Biochemist: The target is a bacterial NUDIX hydrolase, with this sequence: MQPKWLDWAQKLQAIAQNGLAFTENPFDVERFEKISQIAAEIIATHTDTEPSFISDLFAGDVGYATPKIDVRGAVFRDNKILLVQEKFDGLWTLPGGWADIGESPSEAVTKEVFEESGYKTRAVKLLAVYDRIKQGHPPFPYHLYKLFFLCEITGGTPTTSLETDAVEFFAEDEIPELSFDRVLPQQIKRLFTHYRHPDLPTDFD

The starting design is a nanobody: QLQLVESGGGLVQAGGSMRLSCAASRNIANYDMGWHRQAPGKQRELVAKIFMSSTTYADSVKGRFTISRDNTKNTVYLQMNSLKVEDTAVYYCAANPFINSLSYWGQGTQVTVSS

How does it sit on the target?

Structural biologist: The prediction can't place it with any confidence. All the structures and binding changes we discuss are computed, with none measured at the bench. Residues are numbered sequentially along each chain, not by an antibody scheme.

Biochemist: What does N to R at position 96, in CDR3, do?

Structural biologist: It is predicted to improve binding, and gives us our working design. The nanobody now takes a defined pose, with R96 lying against the target's E86 and F88 and forming salt bridges to E86 and D89. A long, positive side chain seems to suit this acidic patch, despite the target's R182 nearby.

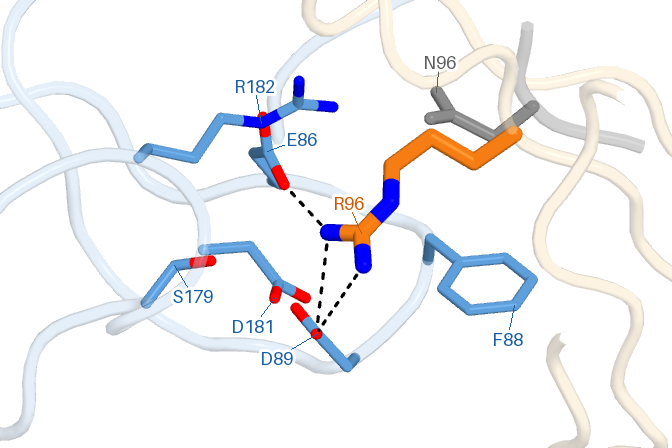
N to R at position 96, with the old side chain gray, the new one orange, and target residues including E86, F88, D89 and R182 blue. Throughout, dashed lines are the polar contacts of just the one model drawn; the discussion ignores those that don't recur across predictions.

Biochemist: And I to S at position 99, in the same loop?

Structural biologist: That brings a large predicted gain, and is carried forward. Both residues rest on the target's W98 and hydrogen-bond to it backbone to backbone, so those contacts don't explain the difference. Perhaps a small side chain fits more easily beside that strand. Elsewhere, binder N27 gains a hydrogen bond to target D56, while binder P97 loses one to R182.

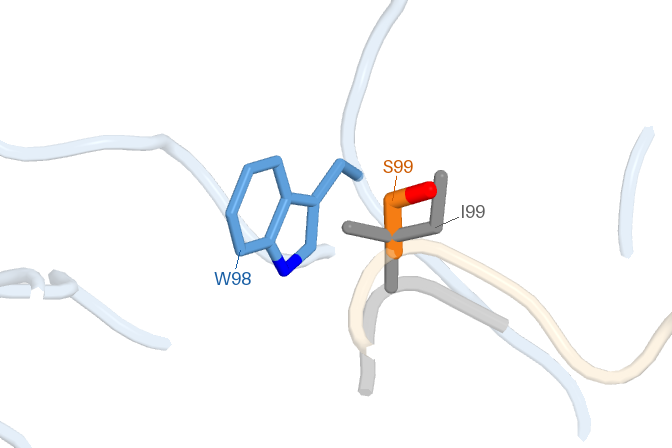
I to S at position 99, beside target W98.

Biochemist: What about R to H at position 96?

Structural biologist: It comes out behind in the prediction, so arginine stays. Histidine still touches the target's E86 and F88 and adds a hydrogen bond to R182. But it is shorter and mostly uncharged, and losing the salt bridges probably outweighs that addition.

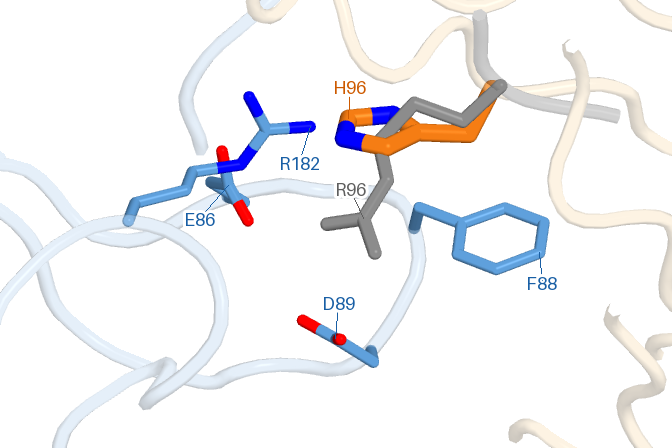
R to H at position 96, with target E86, F88, D89 and R182.

Biochemist: How does A to W at position 94 fare?

Structural biologist: That design is expected to be a much weaker binder. Alanine, at the base of CDR3, sits against the target's F88, and with tryptophan no reliable pose emerges. My inference is that the large ring takes space F88 needs.

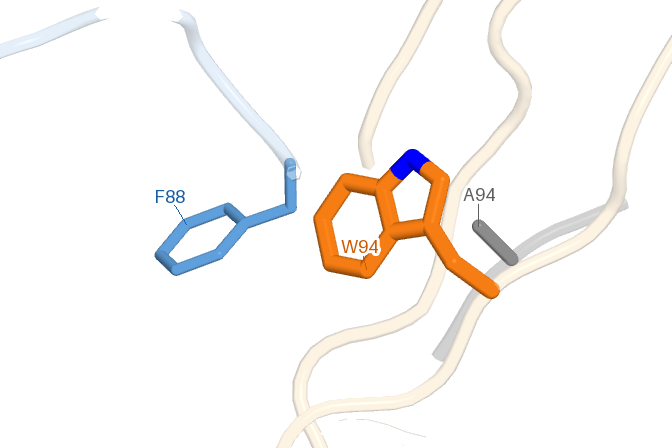
A to W at position 94, next to target F88.

Biochemist: In CDR1, what comes of N to W at position 30 with M to W at position 33?

Structural biologist: A large predicted loss. Position 30 lies against target L57 before and after, and position 33 only grazes F88 either way. The added bulk finds no new partners, but the contacts don't explain the drop, and neither substitution can be singled out.

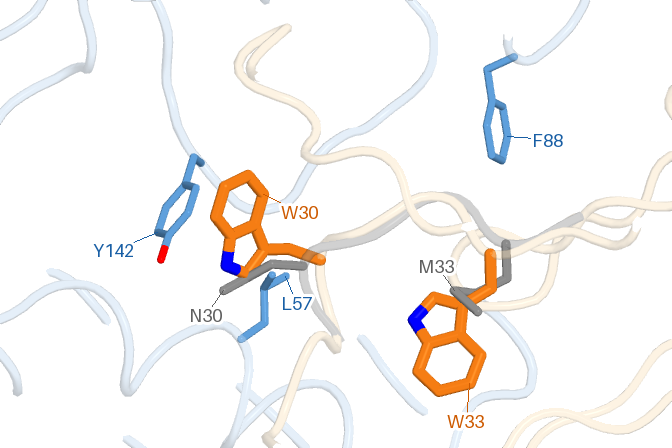
N to W at position 30 and M to W at position 33, with target L57, F88 and Y142.

Biochemist: And M to N at position 52, in CDR2?

Structural biologist: It is predicted to be very damaging. Methionine nestles among the target's helical residues T47 and I54 and its loop residue P141. With asparagine, the nanobody's placement becomes uncertain. That largely nonpolar patch probably needs a longer, greasier side chain.

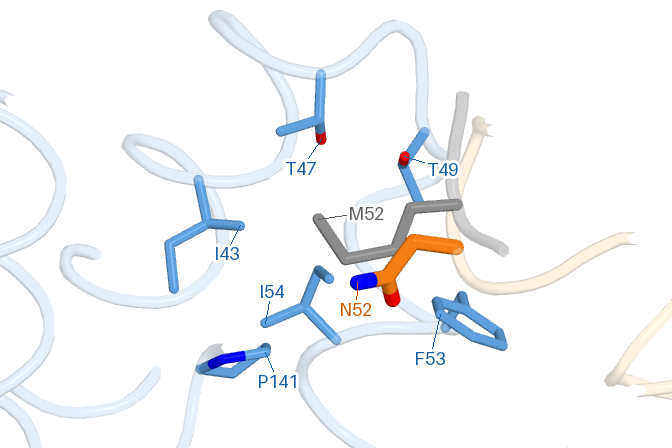
M to N at position 52, with target T47, F53, I54 and P141.

Biochemist: Take D to W at position 32 together with S to T at position 103.

Structural biologist: The pair comes out ahead in the prediction, and both join the working design. In CDR1, W32 contacts target F88 as aspartate does, while in CDR3, T103 settles against that ring where serine hardly reaches it. The binder's P97 and S101 also gain backbone hydrogen bonds to target R182 and E163, respectively. Less polar surroundings may suit F88, though I can't divide the credit.

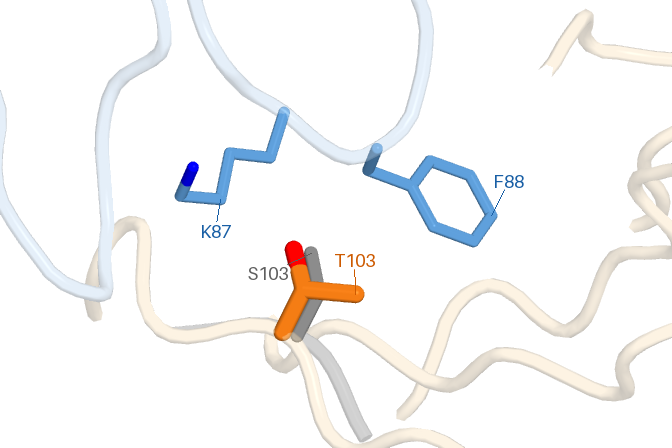
S to T at position 103, with target K87 and F88.

Biochemist: What about K to N at position 49 with F to D at position 98?

Structural biologist: Together they are predicted to impair binding severely, leaving no dependable pose. In the working design, K49 in CDR2 forms a salt bridge with target D89, and F98 in CDR3 lies among the target's W98, R132, F140 and D181. Removing either the positive charge or the aromatic ring could be responsible.

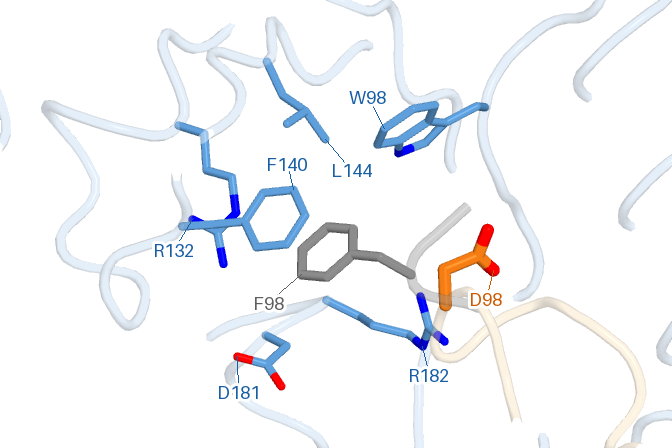
F to D at position 98, with the variant laid onto the earlier design's pose, among target W98, R132, F140 and D181.

Biochemist: And K to Y at position 49 with R to N at position 96?

Structural biologist: That design falls far behind in the prediction. Both new residues touch target F88, and N96 hydrogen-bonds to target R182, but the salt bridges to E86 and D89 disappear. The acidic patch seems to miss its positive partners, although this design can't say which matters more.

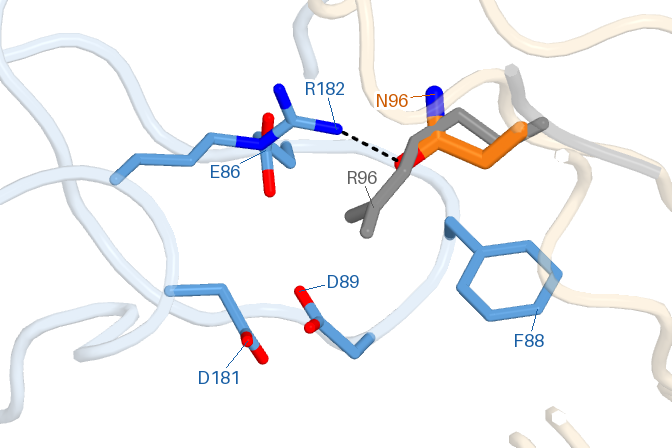
R to N at position 96, with target E86, F88, D89 and R182.

Biochemist: How about R to Y at position 96, alone?

Structural biologist: The predicted loss is large. Tyrosine hydrogen-bonds to target E86 and lies against F88 and R182, but leaves D89 without this position's salt bridge. The binder's N100 and S101 also lose hydrogen bonds to R182 and E86, suggesting that the disturbance spreads along CDR3.

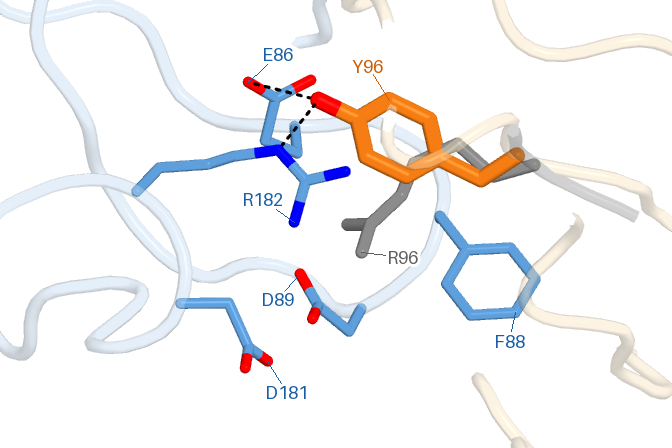
R to Y at position 96, among target E86, F88, D89 and R182.

Biochemist: And R to W at position 96?

Structural biologist: It is expected to make a far weaker binder. Tryptophan covers the target's E86, F88 and R182, while binder S101 loses contacts with E86 and E163. A broad ring apparently can't replace charge pairing here.

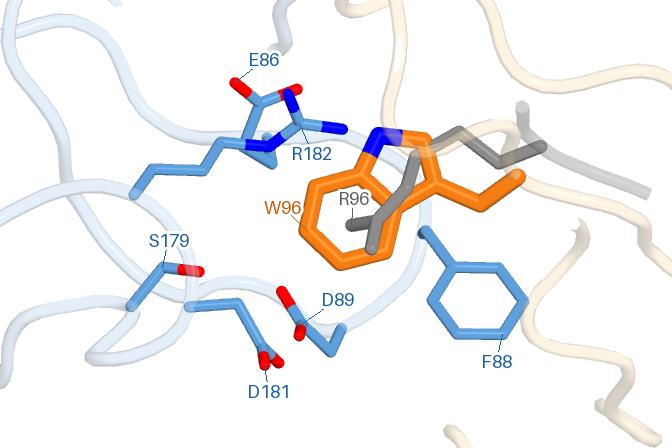
R to W at position 96, beside target E86, F88, D89 and R182.

Biochemist: What happens with F to R at position 98?

Structural biologist: It is predicted to impair binding greatly. Arginine keeps contact with target F140 and gains a salt bridge to D181, but leaves the target's W98 and brings its charge close to R132. Although this pocket has charged residues, it seems to prefer a neutral aromatic ring.

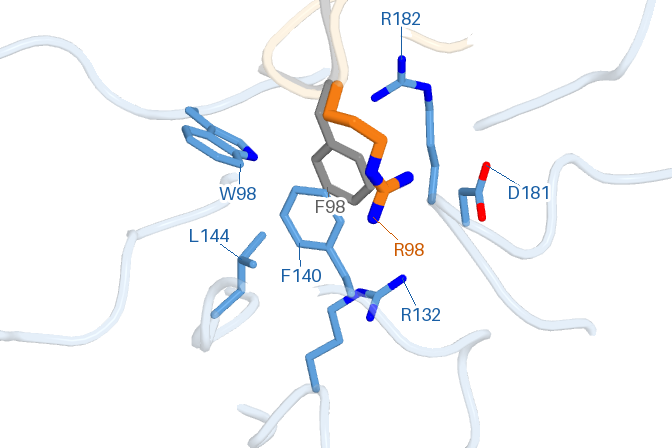
F to R at position 98, with target W98, R132, F140 and D181.

Biochemist: Further along CDR3, what of L to K at position 102?

Structural biologist: That is a predicted loss. Leucine touches the target's L162 and E163, whereas lysine keeps only E163, without forming a salt bridge. Binder R96 also loses its bridge to D89. Either that or the missing hydrophobic contact could account for it.

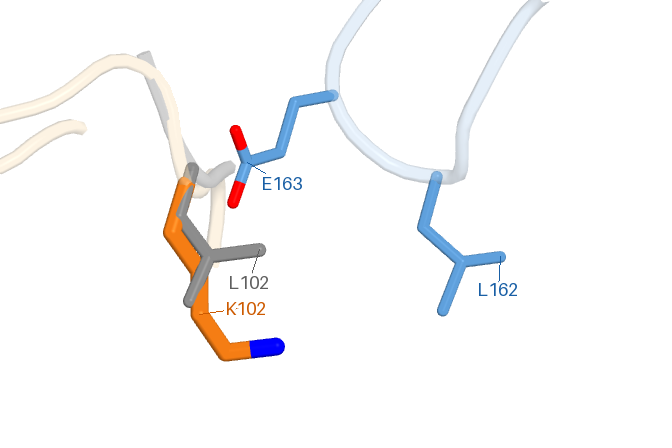
L to K at position 102, beside target L162 and E163.

Biochemist: And N to D at position 30 combined with F to R at position 98?

Structural biologist: The combination is predicted to be highly damaging. Position 30 still rests on target L57. The binder's R98 hydrogen-bonds to the backbone of target D181, but sits near the positive R72, R132 and R182. Repulsion is plausible, and since this arginine does badly alone, we learn little about the aspartate.

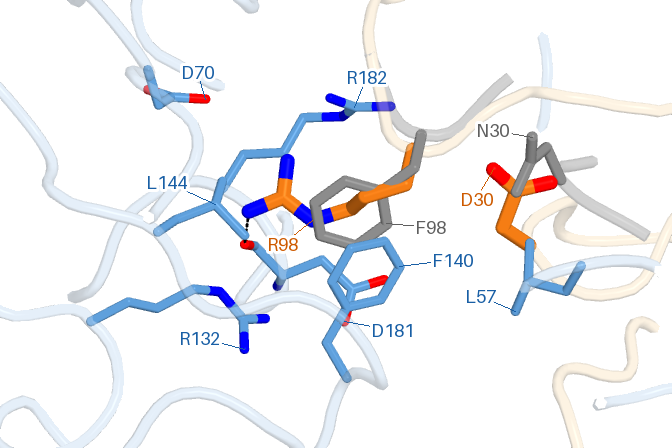
F to R at position 98 and N to D at position 30, with target L57, R132, F140, D181 and R182.

Biochemist: What about S to N at position 101 with L to R at position 102?

Structural biologist: That design is expected to be a weaker binder. N101 trades serine's hydrogen bonds with target E86 and E163 for ones with E116 and R182. R102 forms a salt bridge to target E163 but, like lysine, gives up L162. The new polar contacts apparently don't repay what is lost, though the substitutions aren't separated here.

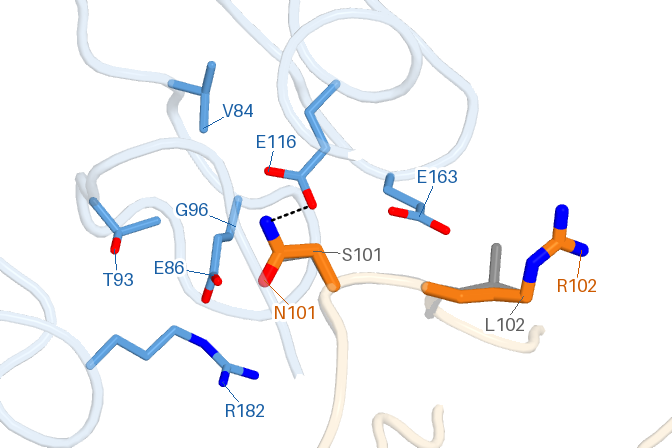
S to N at position 101 and L to R at position 102, with target E86, E116, E163 and R182.

Biochemist: In CDR2, how does S to Y at position 53 do?

Structural biologist: It comes out behind in the prediction. Serine hydrogen-bonds to the backbone of target T47. Tyrosine touches T47 and P139 but lacks that bond, and the binder's neighbouring M52 loses contact with target F53. A small polar residue seems the better fit.

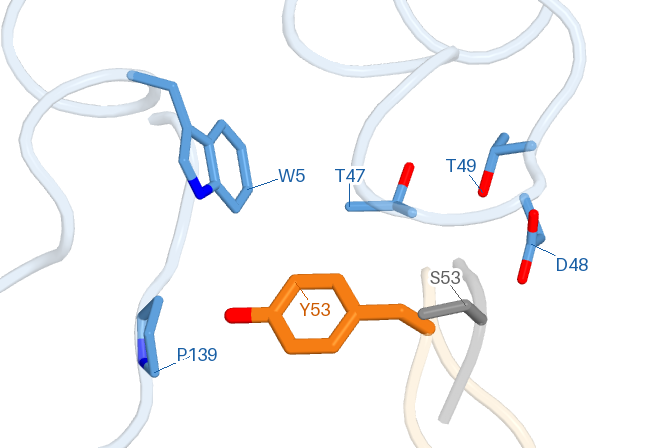
S to Y at position 53, with target T47, D48 and P139.

Biochemist: And S to L at position 99?

Structural biologist: A large predicted loss follows. Leucine still touches target W98, but the backbone hydrogen bond goes, as does the one from binder P97 to R182. Isoleucine keeps the W98 bond and also trails serine badly, so side-chain bulk is the likelier common cause.

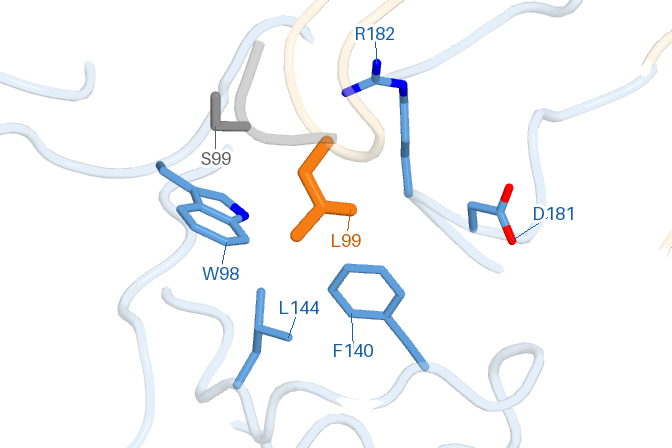
S to L at position 99, with target W98, F140 and R182.

Biochemist: What does R to K at position 96 do?

Structural biologist: It is predicted to impair binding sharply, despite keeping the charge. Lysine forms salt bridges with target E86 and E163 instead of E86 and D89, and the binder's P97 and F98 lose their backbone hydrogen bonds to R182. Arginine's broad, forked tip may be what spans E86 and D89, which no alternative tried here does.

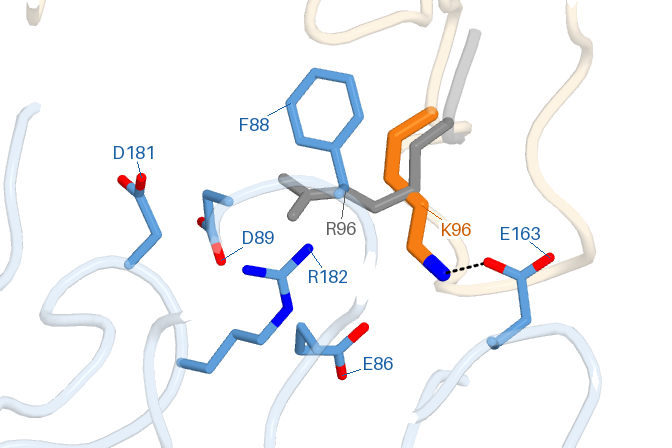
R to K at position 96, with target E86, F88, D89, E163 and R182.

Biochemist: Which design ranks highest overall?

Structural biologist: The one with D to W at position 32, N to R at position 96, I to S at position 99 and S to T at position 103. It is expected to be a much stronger binder than the start, though its modelled interface is only moderately confident.

Its sequence is: QLQLVESGGGLVQAGGSMRLSCAASRNIANYWMGWHRQAPGKQRELVAKIFMSSTTYADSVKGRFTISRDNTKNTVYLQMNSLKVEDTAVYYCAARPFSNSLTYWGQGTQVTVSS

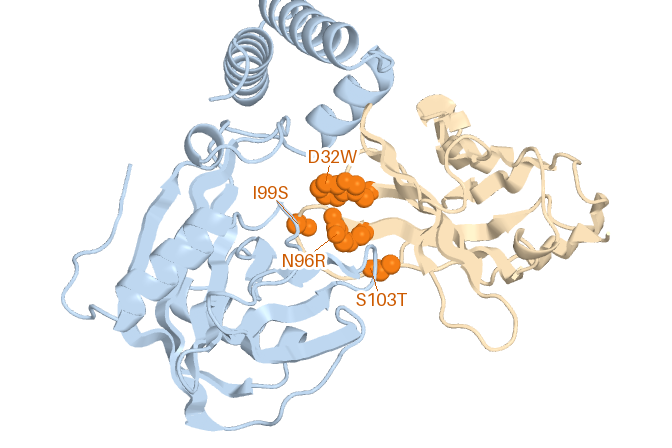
The whole final complex, with the target pale blue, the binder pale orange, and side chains that differ from the start as orange spheres.

Biochemist: So what does this target want from a binder?

Structural biologist: The predictions favor surrounding the target's F88 while pairing with its acidic neighbours, E86 and D89. On the binder, that means arginine specifically at 96, a small residue at 94, and probably lysine at 49. W32 and T103 are favored as a pair.

In the rest of CDR3, they favor phenylalanine at 98 for the pocket lined by the target's W98 and F140, a small serine at 99 where the backbones meet, and leucine at 102 against target L162. In CDR2, they favor hydrophobic methionine at 52 and a serine at 53 that bonds to the backbone of target T47.

They argue against bulk at binder positions 53, 94 and 99, paired tryptophans at 30 and 33, a short polar residue at 52, and charge at 98 or 102, even where it offers a new salt bridge.